The site on this Bacteroidales glucosaminidase domain-containing protein posed a mixed chemical problem. Leucine, isoleucine and tryptophan side chains lay among arginines and acidic residues, so a binder had to cover a greasy surface while accommodating charges of both signs.

Target sequence: MQNTIKNKNQAENNLPELTIPNLYKEIIRNGVIYPKMVLAQAILETRWFRSSVCRNKYNLFELTNPHTGKYYEFNHSTESVRAYFTKVQYKYKGGNYLLWLDEIGYAENPNYIMIVVDIMRGL

Starting nanobody (VHH): QVQLQESGGGLVQAGGSLRLSCAASGNISSLVLMGWYRQAPGKERELVASIFYGIKTDYADSVKGRFTISRDNAKNTVYLQMNSLKPEDTAVYYCAAASKRVFFSRPPGEESYSYWGQGTQVTVSS

In silico complex, binder last:
Amino acid sequence: MQNTIKNKNQAENNLPELTIPNLYKEIIRNGVIYPKMVLAQAILETRWFRSSVCRNKYNLFELTNPHTGKYYEFNHSTESVRAYFTKVQYKYKGGNYLLWLDEIGYAENPNYIMIVVDIMRGL
Amino acid sequence: QVQLQESGGGLVQAGGSLRLSCAASGNISSLVLMGWYRQAPGKERELVASIFYGIKTDYADSVKGRFTISRDNAKNTVYLQMNSLKPEDTAVYYCAAASKRVFFSRPPGEESYSYWGQGTQVTVSS
């Protein structure tokens, strides 16, 4: 469905521009735990915001609808941050977060966790 | 400090397949983005496929479903499997790579690639 008044992601709409600092703030604002790790996941998934899924669907985490197999489409990247919590992180019940992501099969590639750590260490 | 060597180019009939290889050597531990560009005579060089950290891939619309990029980290080699080749795929194919430091210090794009191979010719005949 169409957005209310404006369908733009820029400052004139009072929505934050997609930058590393702004994304980190949005992650924190939504109560997402392990915010640096989640930020690193977004950087990985979007190849630092250049992926077509990020640019065209505002989906920072390549979140897929399990019923259709298609990427979720959002109106702004901040909505994908909220969706990360409601579709992924809400299932987390404690323990090491990166081990938990591995246990649930969040990504198929066995090197995913080490790559997330590598990106996080550069932040 | 990094050398990229392409191989696997050649002449192939339309509908055929080729696999390009790009072997990386030198100070390669920091390479996080690798890709293939191509340039046909009289045209601008264009992205064909890229692979980030060995797991996140992008493709030009014109090659989706026909080409597959992959990386073998043990061999420090990136492959481009090209199937269902068309005469329009005729070009010089270039391997390119970017280090972690350069990639994270500027906006991503063609300019993020600091290392380029010399290119390998792919010719697809009717």

All structures and binding effects here were computed rather than measured, and experiments might show otherwise. Numbering is sequential along each chain, without an antibody scheme.

The starting design, which served as the first lead, met the target through F52, Y53, I55, K56 and D58 in CDR2, and K100, F103, F104 and P108 in CDR3.

## Step 1: D58F

Mutant D58F showed greatly diminished predicted binding. Binder D58 had rested against target R47 and formed a salt bridge with it. The variant could not be placed reliably, but phenylalanine removed the charge and added bulk, either of which may have hurt.

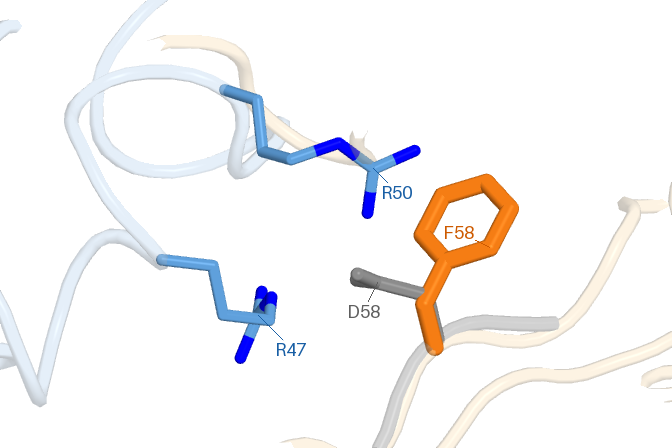
D58F overlaid near target R47 and R50, with the old side chain gray, the new one orange and target residues blue. The close-ups each come from a single predicted structure, whose polar contacts are dashed; a bond that most other predictions lack is treated as absent in the text.

## Step 2: Y53E and G109I

Per the model, Y53E with G109I probably lowered affinity sharply. Binder Y53 had covered target L44, I115, D118 and I119 and hydrogen-bonded to D118, while binder G109 only grazed target R50. No dependable pose emerged. Glutamate seemed a poor match for hydrophobic residues beside an aspartate, although the two edits were not separated.

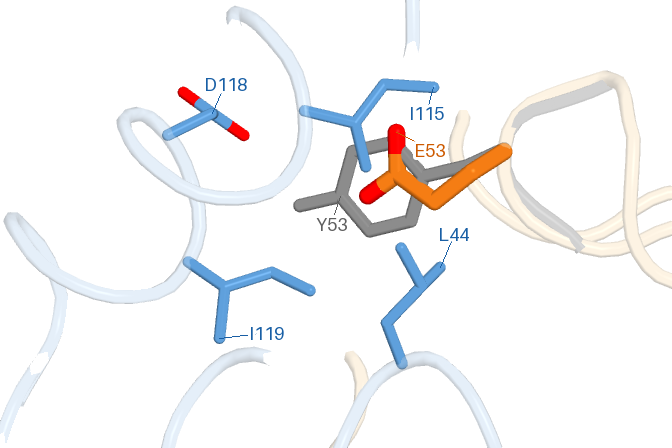
Y53E overlaid among target L44, I115, D118 and I119.

## Step 3: S50D and S105G

For the S50D and S105G variant, predicted affinity held about steady. Binder D50 formed salt bridges with target R47 and R50, where serine had only brushed R50, and G105 gave up a faint contact with target W48.

Elsewhere, binder F52 reached target I43 and binder Y113 hydrogen-bonded to target R50. However, binder K100 lost part of its hold on target D118, and binder F104 left W48. Gains and losses may have cancelled, and neither edit was kept.

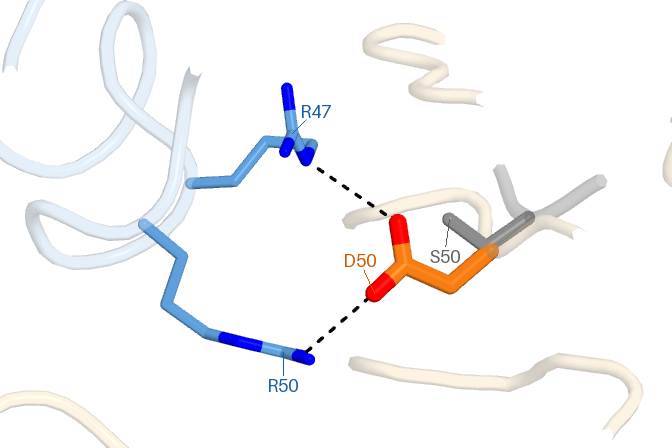
S50D beside target R47 and R50.

## Step 4: G109L

With G109L, modelled target binding was greatly diminished. The binder's glycine had made only glancing contact with target R50, and the variant's placement was uncertain, so the contacts did not explain the loss.

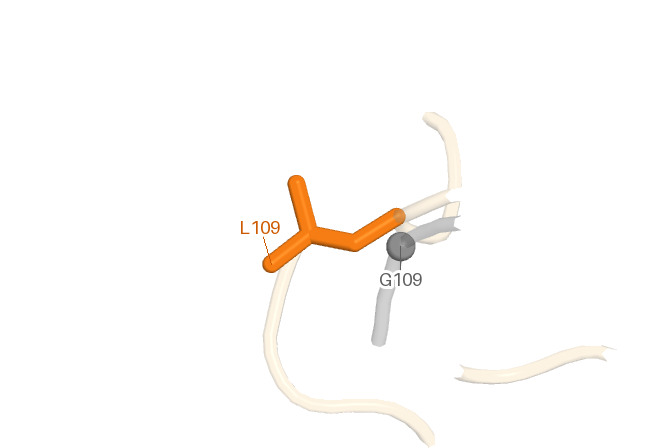
G109L in overlay, with no target residue close enough to draw.

## Step 5: K56E

The model indicated that K56E probably lowered affinity by a wide margin. Binder K56 had lain along target L44, E45 and R47, forming salt bridges with E45 and E62. The new contacts could not be trusted, but reversing the charge plausibly turned attraction into repulsion.

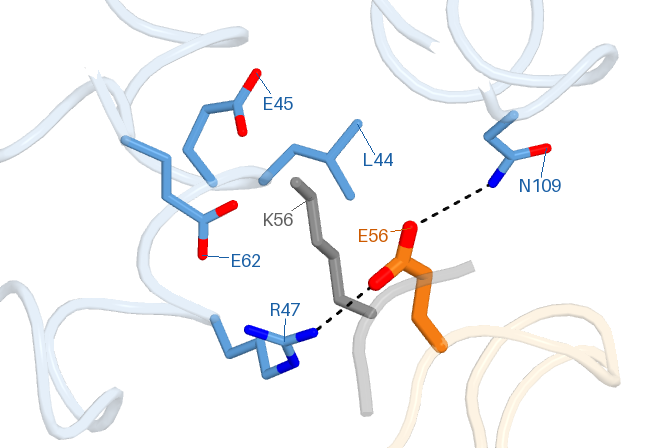
K56E with target L44, E45, R47, E62 and N109.

## Step 6: K56A and F103P

For the K56A and F103P variant, computed affinity declined. Alanine could not supply the lysine's salt bridges, and proline replaced a binder ring that had rested on target W48. No clear binding mode was found, and either edit could have been responsible.

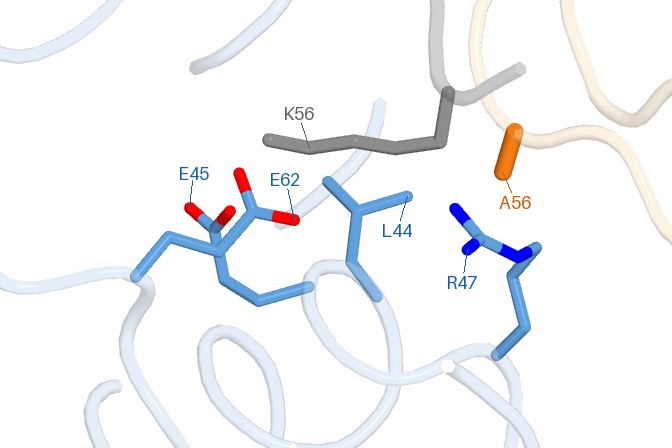
K56A with target L44, E45, R47 and E62.

## Step 7: I55G and F104K

The I55G and F104K mutant had much diminished predicted binding. Binder I55 had contacted target L44, N109 and I115, while binder F104 sat against target I43, W48 and I119. The variant had no reliable placement. Removing one hydrophobic side chain and putting a charge in place of another likely undermined this packing, in unknown shares.

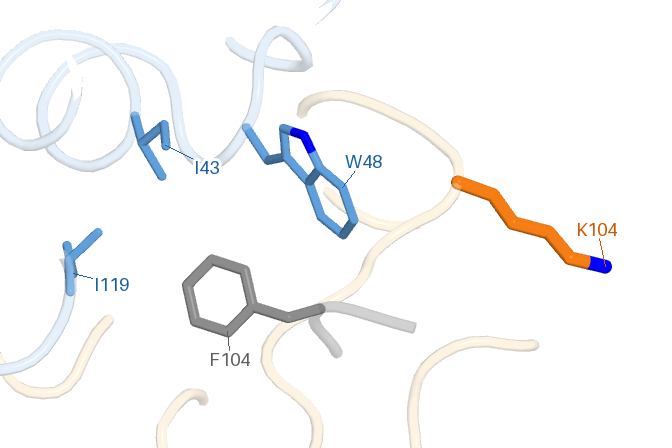
F104K overlaid against target I43, W48 and I119.

## Step 8: Y53F and P108A

Per the model, Y53F with P108A probably lowered affinity. Phenylalanine kept the ring but lacked the hydroxyl suited to bonding with target D118, and alanine replaced a proline nestled against target W48 and R50. The pose was unresolved, and neither loss was tested alone. The starting design remained the current lead.

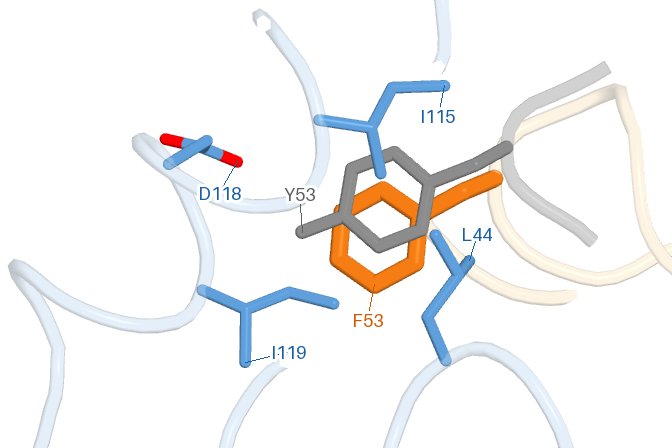
Y53F among target L44, I115, D118 and I119.

## Step 9: G109E

For the G109E variant, predicted affinity improved. Glycine had skimmed target R50, and the glutamate made no lasting contact. Binder F103, however, gained packing against target R47 and R50, while binder K56 lost its packing against R47.

Since leucine had fared badly here, the benefit seemed to depend on the kind of side chain, perhaps through longer-range attraction between an acid and the target's arginines. This variant became the current lead.

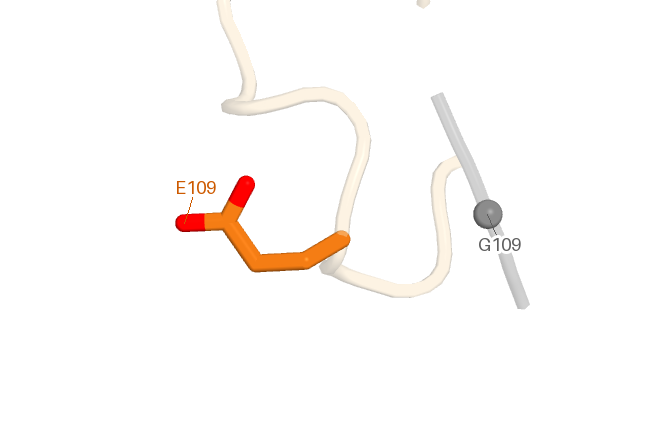
G109E in overlay, with no target residue near enough to draw.

## Step 10: F52L, T57P and R101E

In the F52L, T57P and R101E mutant, modelled binding was roughly preserved. Binder L52 kept the phenylalanine's contact with target R47 but not with L44. P57 brushed R47, whereas threonine had made no stable contact, and binder position 101 had none before or after.

Target R47 gained hydrogen bonds from binder S50 and the K56 backbone, plus K56 packing, but lost its D58 salt bridge and F103 contact. Binder Y53 also left target L44. The edits were not adopted.

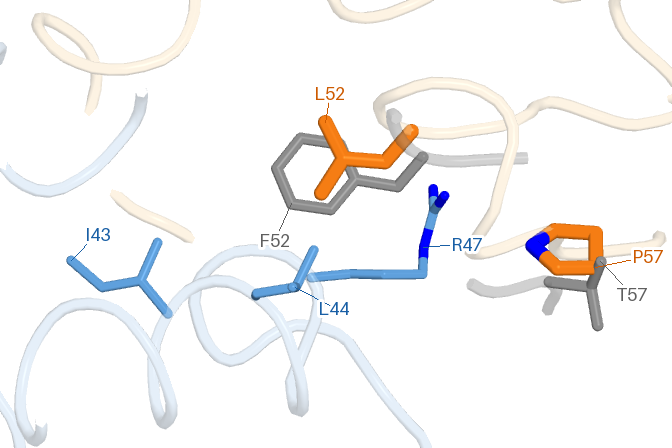
F52L and T57P near target I43, L44 and R47.

## Step 11: F52L, T57P and P108D

According to the model, F52L, T57P and P108D together probably lowered affinity severely. In the current lead, F52 touched target L44 and R47, and the P108 backbone hydrogen-bonded to target R50. Without a credible pose for the variant, the fate of those contacts was unknown.

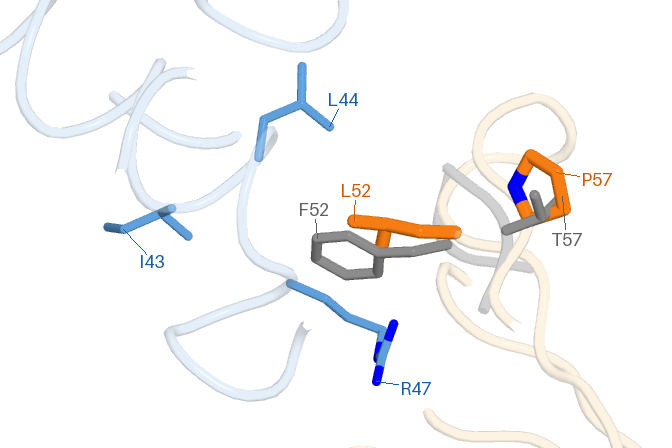
F52L and T57P overlaid near target I43, L44 and R47.

## Step 12: F52L and T57P

For the F52L and T57P variant, expected affinity declined steeply. The pair shrank the side chain facing target L44 and R47 and constrained the CDR2 backbone, and its placement was again uncertain.

P108D was therefore not needed for a large loss. Step 10 differed only by R101E, which evidently offset the pair without a stable target contact of its own, possibly through overall charge or loop shape.

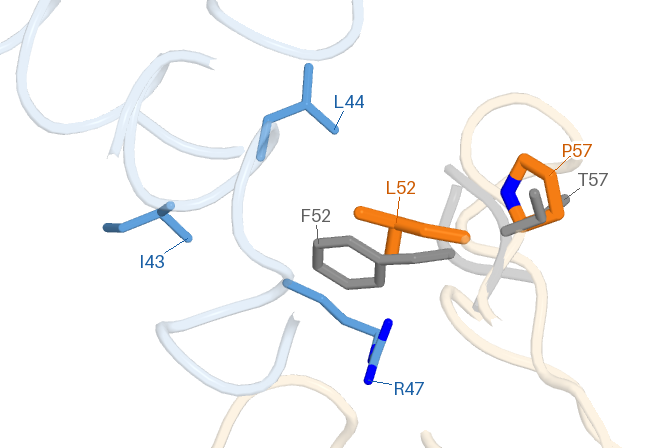
F52L and T57P in overlay beside target I43, L44 and R47.

## Step 13: T57P, R101E and P108D

The T57P, R101E and P108D mutant showed enhanced predicted binding. Direct contacts were sparse: P57 grazed target R47, E101 stayed unengaged, and D108 only brushed target R50, without the proline's backbone hydrogen bond.

Target R47 gained a salt bridge from binder E109, a hydrogen bond from S50 and packing from K56, while losing F103. Binder F104 left target I43. Better polar pairing around R47 may have explained the gain, though no single edit could be credited. All three joined G109E in the current lead.

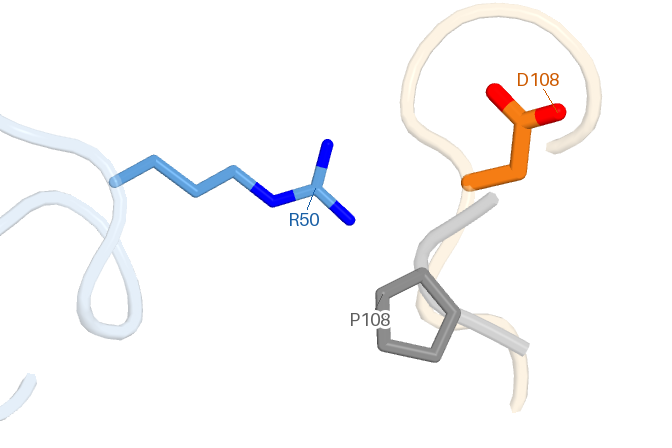
P108D overlaid beside target R50.

## Step 14: Y53I

Per the model, Y53I probably lowered affinity drastically. Isoleucine offered neither the broad ring that had covered the patch around target I115 and I119 nor a hydroxyl for target D118. The variant could not be positioned with confidence, but this single edit suggested that hydrophobicity alone was insufficient here.

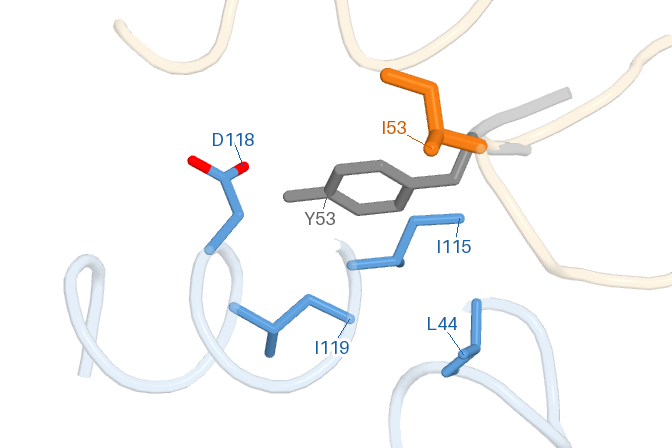
Y53I overlaid among target L44, I115, D118 and I119.

## Step 15: F52L and V102S

For the F52L and V102S variant, computed affinity improved. Binder L52 again kept target R47 and released L44, while neither valine nor serine at 102 held a contact. Binder F104 regained target I43, binder Y53 left L44, and the binder's P107 backbone lost a hydrogen bond to target R50.

These shifts did not clearly explain the gain. F52L had now appeared in worse, unchanged and better variants, so its value probably depended on the accompanying edits. Both edits were kept.

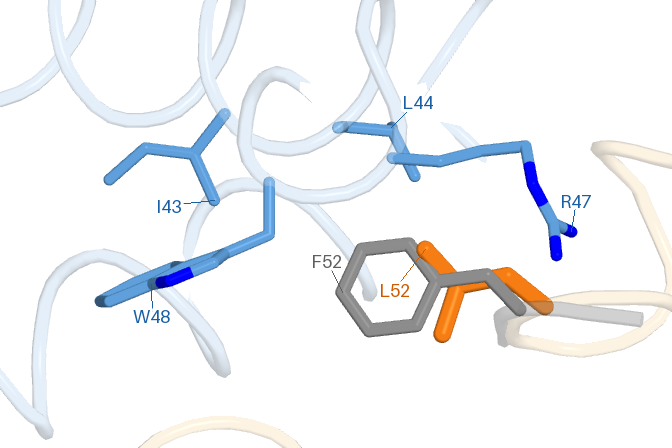
F52L near target I43, L44, R47 and W48.

## The resulting design

The best design carried F52L, T57P, R101E, V102S, P108D and G109E. It was predicted to bind far better than the start, with moderate confidence in the modelled interface.

Final sequence: QVQLQESGGGLVQAGGSLRLSCAASGNISSLVLMGWYRQAPGKERELVASILYGIKPDYADSVKGRFTISRDNAKNTVYLQMNSLKPEDTAVYYCAAASKESFFSRPDEEESYSYWGQGTQVTVSS

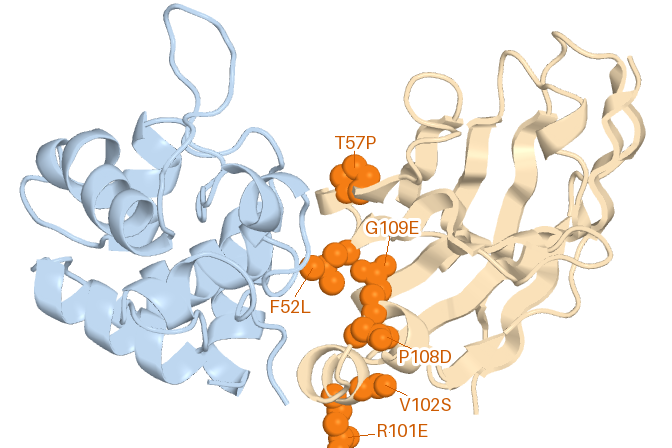
The final complex, with the target pale blue, the binder pale orange and side chains that differ from the start as orange spheres.

## What the predictions favored

The predictions favored tyrosine at binder position 53, covering target I115 and I119 and bonding to D118, and lysine at 56, paired with target E45 and E62. Hydrophobic I55, F103 and F104 on the binder covered target I43, L44, W48 and their neighbours, though each was changed only alongside another edit. Binder K100 paired with D118 but was never varied.

Around target R47, the favored binder offered polar partners in S50 and E109. Glutamate at 101 helped indirectly in the one comparison that isolated it. Aspartate was preferred to phenylalanine at 58, although its salt bridge was absent from the final design.

The changes to avoid were an acid at 56, replacement of Y53, bulky hydrophobic residues at 58 or 109, and F52L with T57P in the absence of R101E.